# Designing a minibinder against a Selenomonas IrrE N-terminal-like protein

An isoleucine on a loop of the target, an IrrE N-terminal-like domain-containing protein from Selenomonas, offers a binder both a greasy side chain and a backbone open to hydrogen bonding.

Target sequence: MSPRECAIKLMRRCNSNDPFTIARALDVILIYCTLIDLNGFYQYHKRNHIIYLSEELEEYAARFVLAHELGHMQMHRSMNTVFMDTKTFNPHSRFERQANTFAVELLLPDDLLREYPDCSIYQLAASFGVPSEFVGLKG

Starting binder, a helical protein of 91 residues: MSEELELVEEYKEELKEAKEEKDPYDKMYRLQSLLQALIQFVYFNKIDDEKIKELVEEAREYLKKGDKVSLEEYIKLIKKLLEELEKEVKK

This is the structural model for those sequences.
């Protein structure tokens, strides 16, 4: 299943594209804390889905990081602990590209684009927390 | 078994799985992810052992260099760090 298909399925399941609403619906334990050289971190431990977010993140950056972590949770469960290189946004990794694509599709769903036909995708990305360098991942 | 020891055992299994990964780019990602998790584990558990602190600083340097560090160098450092962490959490 592609990252786009995974994002669409999750939005339908939760009836939302807001990553915070989705995290609550999925019973994710969300923790803001000090992270060493990271913006986000997903861990599955003792039957709990845990997403750590750096307490230094601004609100809209936290939206993208959380969406990215939800992508790992949905697509990369075979890895017990998943590193997120968010200091440099390492898009070369297949896993990171998939999580970034998932995040873009979650935060910029087709319905949103159709609702605002007079806005460029870059204007919508800025408004909804998608860094401009990832806009090209939108399918 | 303590929470810390359970996590160390899970990380040892993750190293084994990463070593079995056939695609070198996926292997690199798995090793880098594991090394970062070990750094964070040291921080979360407030581990103050001098040897472990030295290995953590080396690990942070490896991650800054990224793919310029070889797969074998990552594996070797992860093995050293896991060995020391296992000793520490068993105290």
């Amino acid at each position: 299943m592609s990252p786009r298909e995974c994002a669409i399925k999750l939005m339908r399941r939760c009836n939302s594209n807001d990553p915070f609403t989705i995290a609550r619906a999925l019973d994710v334990i969300l923790i803001y804390c000090t992270l060493i050289d990271l913006n986000g971190f997903y861990q599955y431990h003792k039957r709990n889905h845990i997403i750590y977010l750096s307490e230094e993140l601004e609100e809209y950056a936290a939206r993208f990081v959380l969406a990215h972590e939800l992508g790992h949770m949905q697509m990369h469960r075979s890895m017990n602990t998943v590193f997120m290189d968010t200091k440099t946004f390492n898009p070369h990794s297949r896993f990171e590209r998939q999580a970034n694509t998932f995040a873009v599709e979650l935060l910029l769903p087709d319905d949103l684009l159709r609702e605002y036909p007079d806005c460029s995708i870059y204007q919508l990305a800025a408004s909804f927390g998608v860094p401009s360098e990832f806009v090209g991942l939108k399918g | 078994m303590s929470e810390e020891l359970e996590l160390v055992e899970e990380y040892k299994e993750e190293l084994k799985e990463a070593k079995e990964e056939k695609d070198p780019y996926d292997k690199m990602y798995r090793l880098q992810s594991l090394l970062q998790a070990l750094i964070q584990f040291v921080y979360f558990n407030k581990i103050d052992d001098e040897k472990i602190k030295e290995l953590v600083e080396e690990a942070r340097e490896y991650l800054k260099k990224g793919d310029k560090v070889s797969l074998e160098e990552y594996i070797k450092l992860i093995k050293k760090l896991l060995e020391e962490l296992e000793k520490e959490v068993k105290k």

All structures here are predictions, and each effect on binding is inferred from the computed interface, not measured. Each step mutates the working design, the best binder so far.

1. In the binder's second helix, Y43 rests against target T34 and I36. What does Y43H do? The modelled interaction gets stronger, and H43 joins the working design. Histidine keeps both contacts and adds a hydrogen bond to the T34 backbone, probably because its ring places a polar atom where this loop can use it.

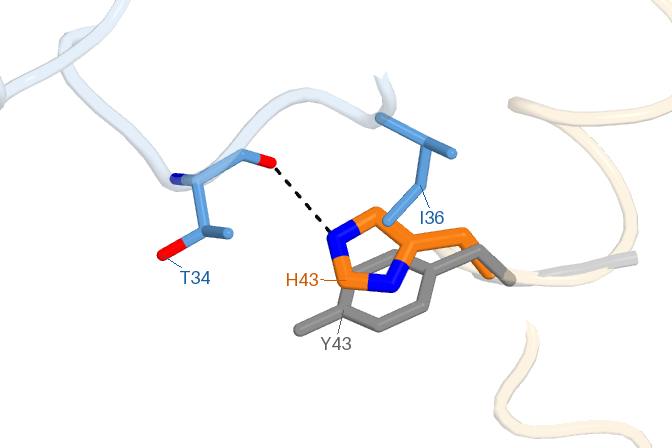
Y43H beside target T34 and I36, with the old side chain gray, the new one orange and target residues blue. These views use one predicted model apiece and draw its polar contacts as dashes; the text follows the consensus of the predictions, so the two can differ.

2. Binder Q40 hydrogen-bonds to the backbone of target I36 and lies against I36 and L38. Does shortening it with Q40N matter? The mutation is expected to reduce affinity sharply. Asparagine keeps the bond but loses the packing, which suggests that glutamine's extra carbon matters along with its amide.

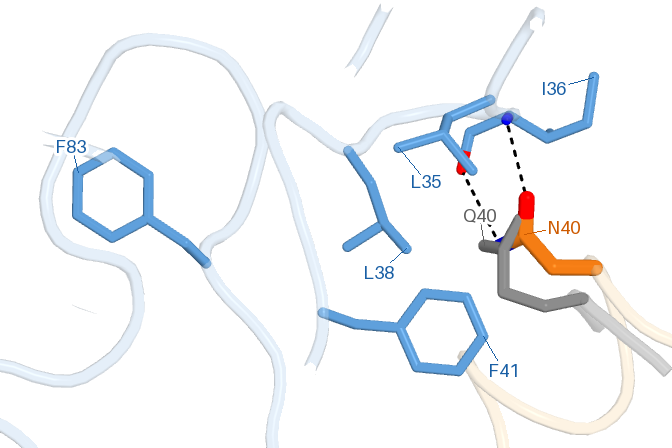
Q40N with target L35, I36, L38 and F41.

3. Binder H43 touches target T34 and I36 and bonds to the T34 backbone. Can a smaller polar residue do the job, as in H43S? The modelled interaction weakens. Serine touches only I36, and binder Q40 loses packing too. Apparently this position needs reach as well as polarity.

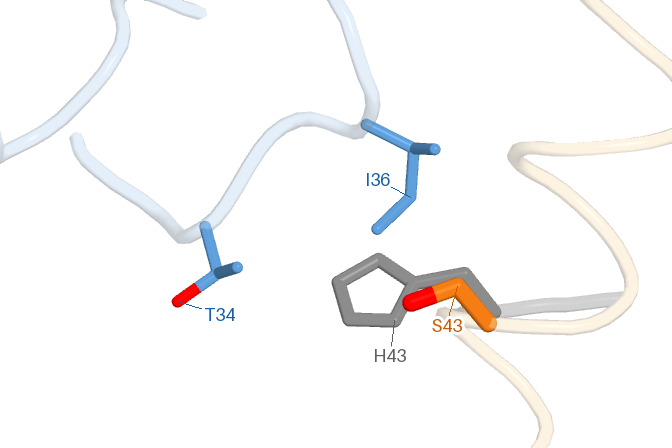
H43S beside target T34 and I36.

4. Binder Y11 hydrogen-bonds to target Q43, D26 pairs with target R94, Y29 bonds to target E96, and H43 to target T34. What follows from Y11Q/D26Y/Y29V/H43Y? The modelled interaction becomes much weaker. All those polar links vanish and the binder shifts, with Y26 bonding to target S78 and both Y26 and V29 meeting target M79 and F95. The new contacts seem a poor exchange, though no single mutation can be blamed.

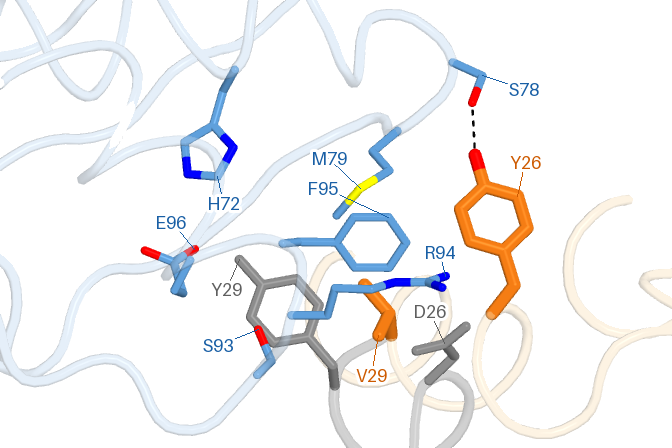
Y29V and D26Y among target S78, M79, R94, F95 and E96.

5. Binder Q36, in the second helix, leans on target L38 and F83. How do these hydrophobic neighbours receive Q36M? Predicted affinity is about the same, so Q36 stays. Methionine touches the same residues, and its greasier character brings no evident benefit.

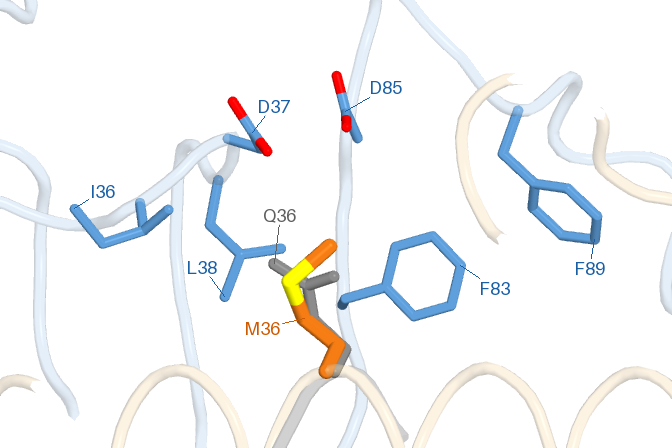
Q36M near target L38, F83 and F89.

6. Near the start of that helix, binder Y25 touches target H92. What happens with Y25H? The modelled interaction holds steady, and the mutation is not adopted. Histidine finds no lasting partner, so the tyrosine's contact probably contributes little.

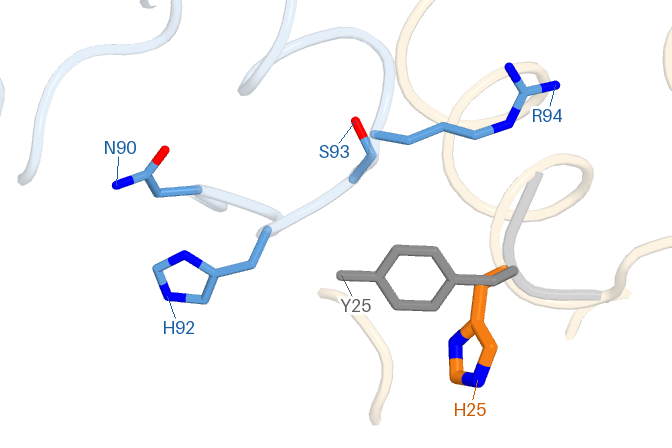
Y25H near target N90, H92, S93 and R94.

7. Binder E3 and D26 form salt bridges with target K46 and R94, Q40 holds target I36, and F44 nestles among target C33, L35, F41 and Y52. How does E3Y/D26Y/Q40M/F44Y fare? It is expected to reduce affinity greatly. The binder cannot be placed reliably, so there are no new contacts to explain the result.

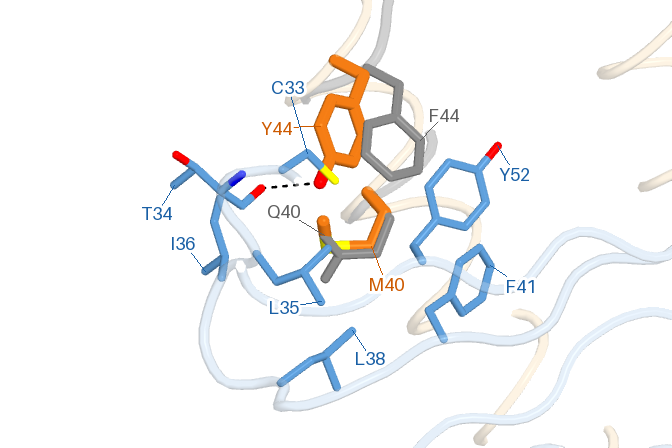
Q40M and F44Y with target C33, I36, L38, F41 and Y52.

8. Binder E3 engages target H45 and K46, Y11 bonds to target Q43, and Q32 and I39 touch target F89 and I36 respectively. What comes of E3Q/Y11V/Q32M/I39V? A far weaker modelled interaction results. M32 and V39 keep their partners, but Q3 trades the salt bridge for a hydrogen bond, V11 loses its hold, and binder L7 leaves target H45. The first helix is the likelier source of the loss, although the mutations are not separated.

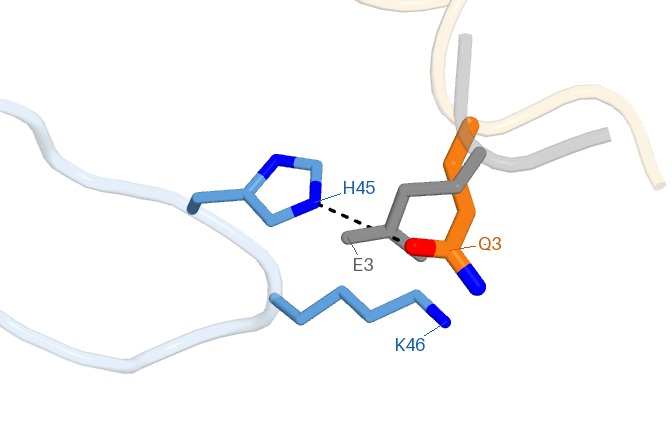
E3Q beside target H45 and K46.

9. From the third helix, binder R60 lies against target I36 and forms a salt bridge with target D37. What is the effect of R60H? Expected affinity falls steeply. Histidine only grazes those residues, and binder H43 loses its backbone bond. A shorter, mostly neutral side chain presumably cannot secure this loop.

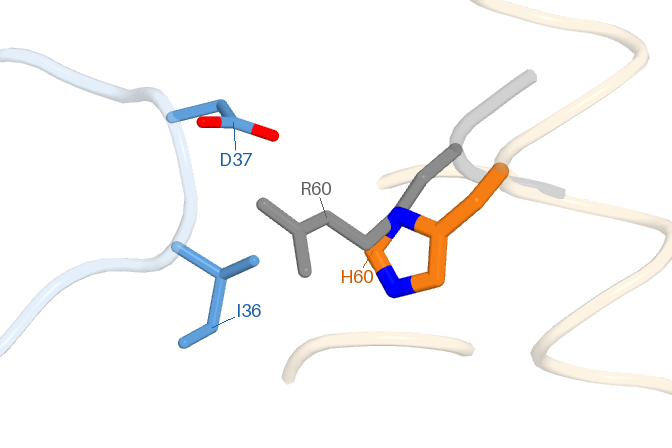
R60H beside target I36 and D37.

10. And R60K, which keeps the positive charge that arginine presents to target D37? The modelled interaction gets weaker, though less severely. Lysine forms no salt bridge and only brushes target I36, suggesting that arginine's length and broad guanidinium group count as well as its charge.

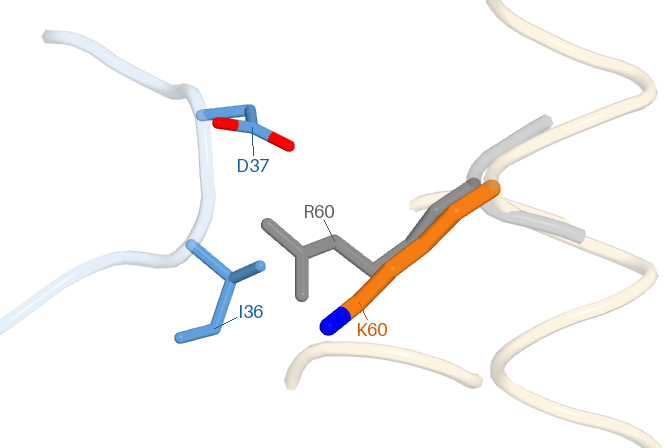
R60K beside target I36 and D37.

11. Binder Y29 sits among target M84, S93, F95 and E96, hydrogen-bonding to E96. Can another hydroxyl stand in through Y29T? The change is expected to reduce affinity. Threonine bonds to S93 and still meets F95, but loses M84 and E96. Like valine earlier, it seems too short to span this patch.

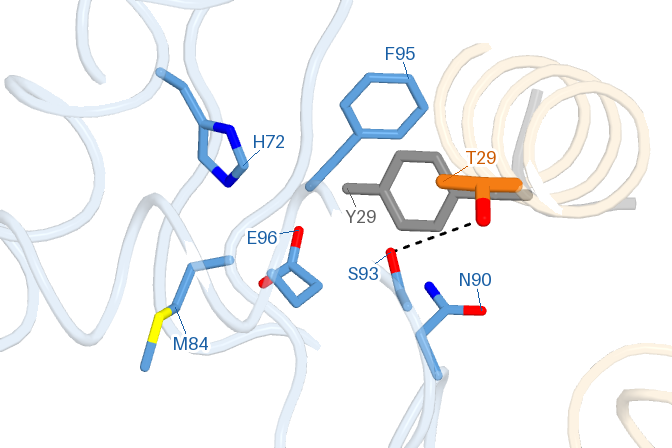
Y29T among target M84, S93, F95 and E96.

12. Binder L7 touches target H45, E14 skims target T81, Q36 meets target L38 and F83, and L63 has no regular partner. Where does L7Y/E14I/Q36A/L63N lead? It is expected to enhance affinity, and all four mutations enter the working design. Y7 stays on target H45, joined by binder E10, while I14 reaches target N80, A36 retains target F83, and N63 meets target F89. Added packing from the first and third helices may explain the gain, but the credit belongs to the set.

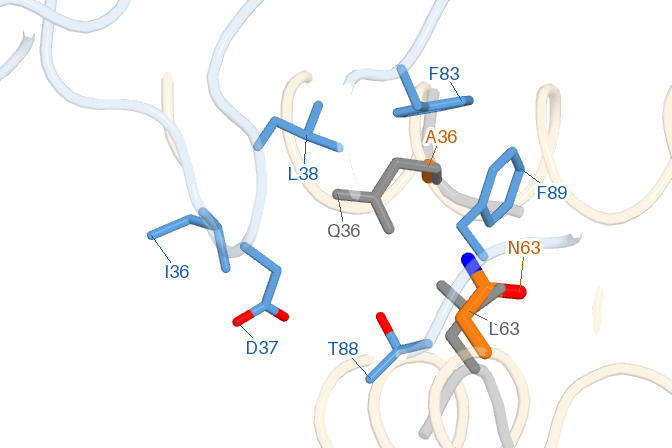
Q36A and L63N near target L38, F83 and F89.

13. Binder K64, in the third helix, makes no consistent contact with the target. Does removing its charge with K64S register? The modelled interaction is essentially unchanged, and K64 remains. Serine finds no partner either, as befits a position outside the interface.

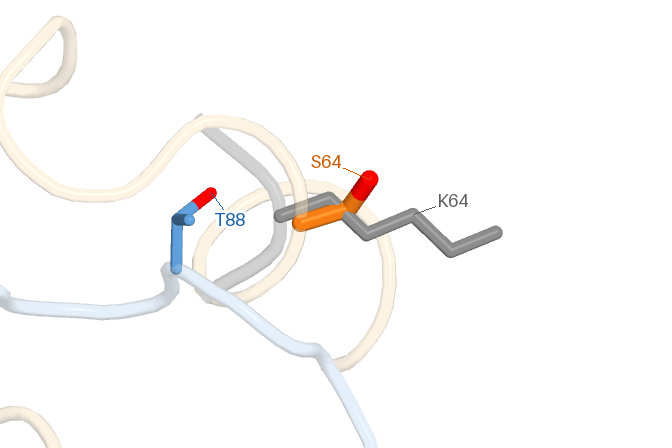
K64S near target T88.

14. Binder Y11 bonds to target Q43, R30 rests on target M79, Q40 bonds to target I36, and R60 pairs with target D37. What about Y11I/R30G/Q40H/R60L? A large reduction in affinity is expected. H40 preserves the backbone bond and packing, but I11, G30 and L60 make little or no contact. Losing the salt bridge probably hurts, in line with the other replacements of R60, and glycine may also loosen the helix.

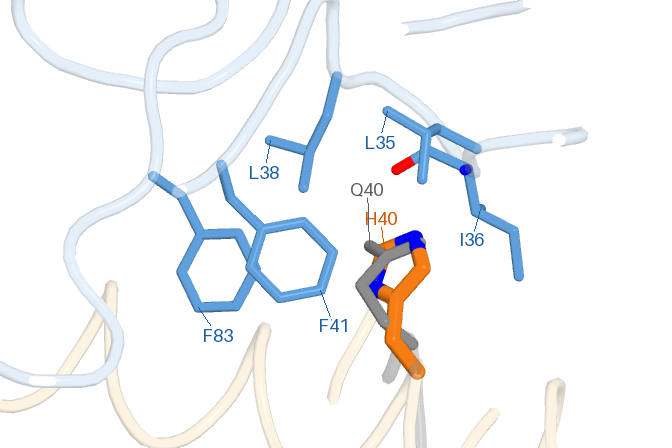
Q40H among target L35, I36, L38 and F41.

15. Binder Y7 lies against target H45. What if Y7L restores the original leucine? Expected affinity hardly moves, and the working design keeps Y7. Leucine still touches H45, although binder E10 no longer does. The gain in step 12 therefore probably comes from among the other three mutations.

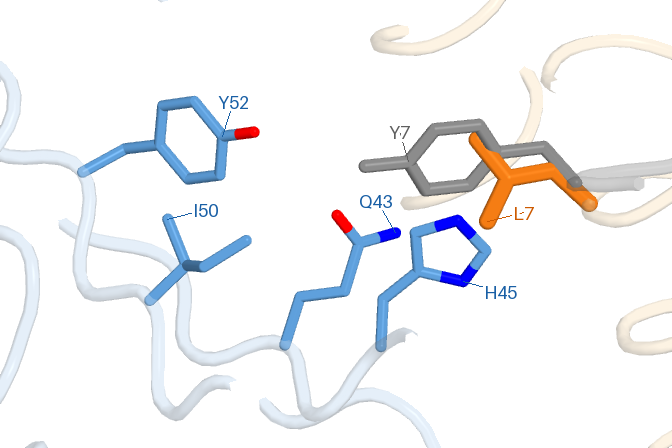
Y7L near target Q43, H45, I50 and Y52.

16. Binder Y7 and N63 touch target H45 and F89 respectively, Q40 fits against target I36, L38 and F41, and F44 against target C33, L35 and Y52. How does Y7M/Q40N/F44Q/N63L turn out? The modelled interaction gets much weaker. M7 and L63 keep their partners, but N40 holds only target I36. Q44 gives up its packing to bond with the target T34 backbone, while binder H43 loses its own bond there. Step 2 makes Q40N a likely contributor, and the cost of F44Q alone is unknown.

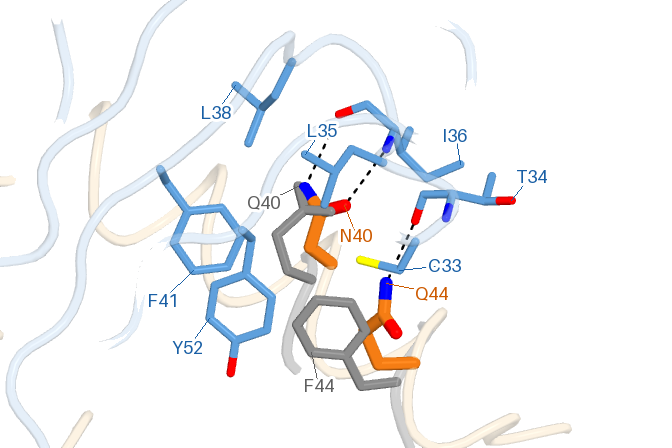
Q40N and F44Q with target C33, T34, L35, I36, L38 and Y52.

The best design overall comes from step 12 and carries L7Y/E14I/Q36A/Y43H/L63N. Its interface is confidently predicted, and its modelled interaction is much stronger than that of the starting binder.

Final sequence: MSEELEYVEEYKEILKEAKEEKDPYDKMYRLQSLLAALIQFVHFNKIDDEKIKELVEEAREYNKKGDKVSLEEYIKLIKKLLEELEKEVKK

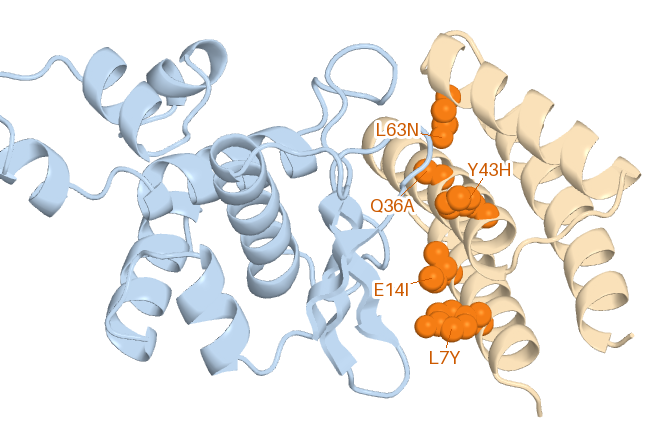
The final complex, with the target pale blue, the binder pale orange and side chains that differ from the start as orange spheres.

So what does this target want? Along its loop from T34 to L38, the predictions favor side chains that combine packing with a well-placed polar group: binder H43 for the target T34 backbone, Q40 for the target I36 backbone, and R60 for target D37. They also favor a long aromatic with a hydroxyl at binder position 29, reaching target F95 and E96. The best design retains hydrophobic F44, a hydrogen-bonding Y11, and acidic E3 and D26 facing target K46 and R94, though support for these comes only from combined mutations.

Binder positions 7, 25, 36 and 64 appear more tolerant. The predictions argue against shortening the side chains at binder positions 29, 40, 43 and 60, even when the replacement keeps the same hydroxyl, amide or charge.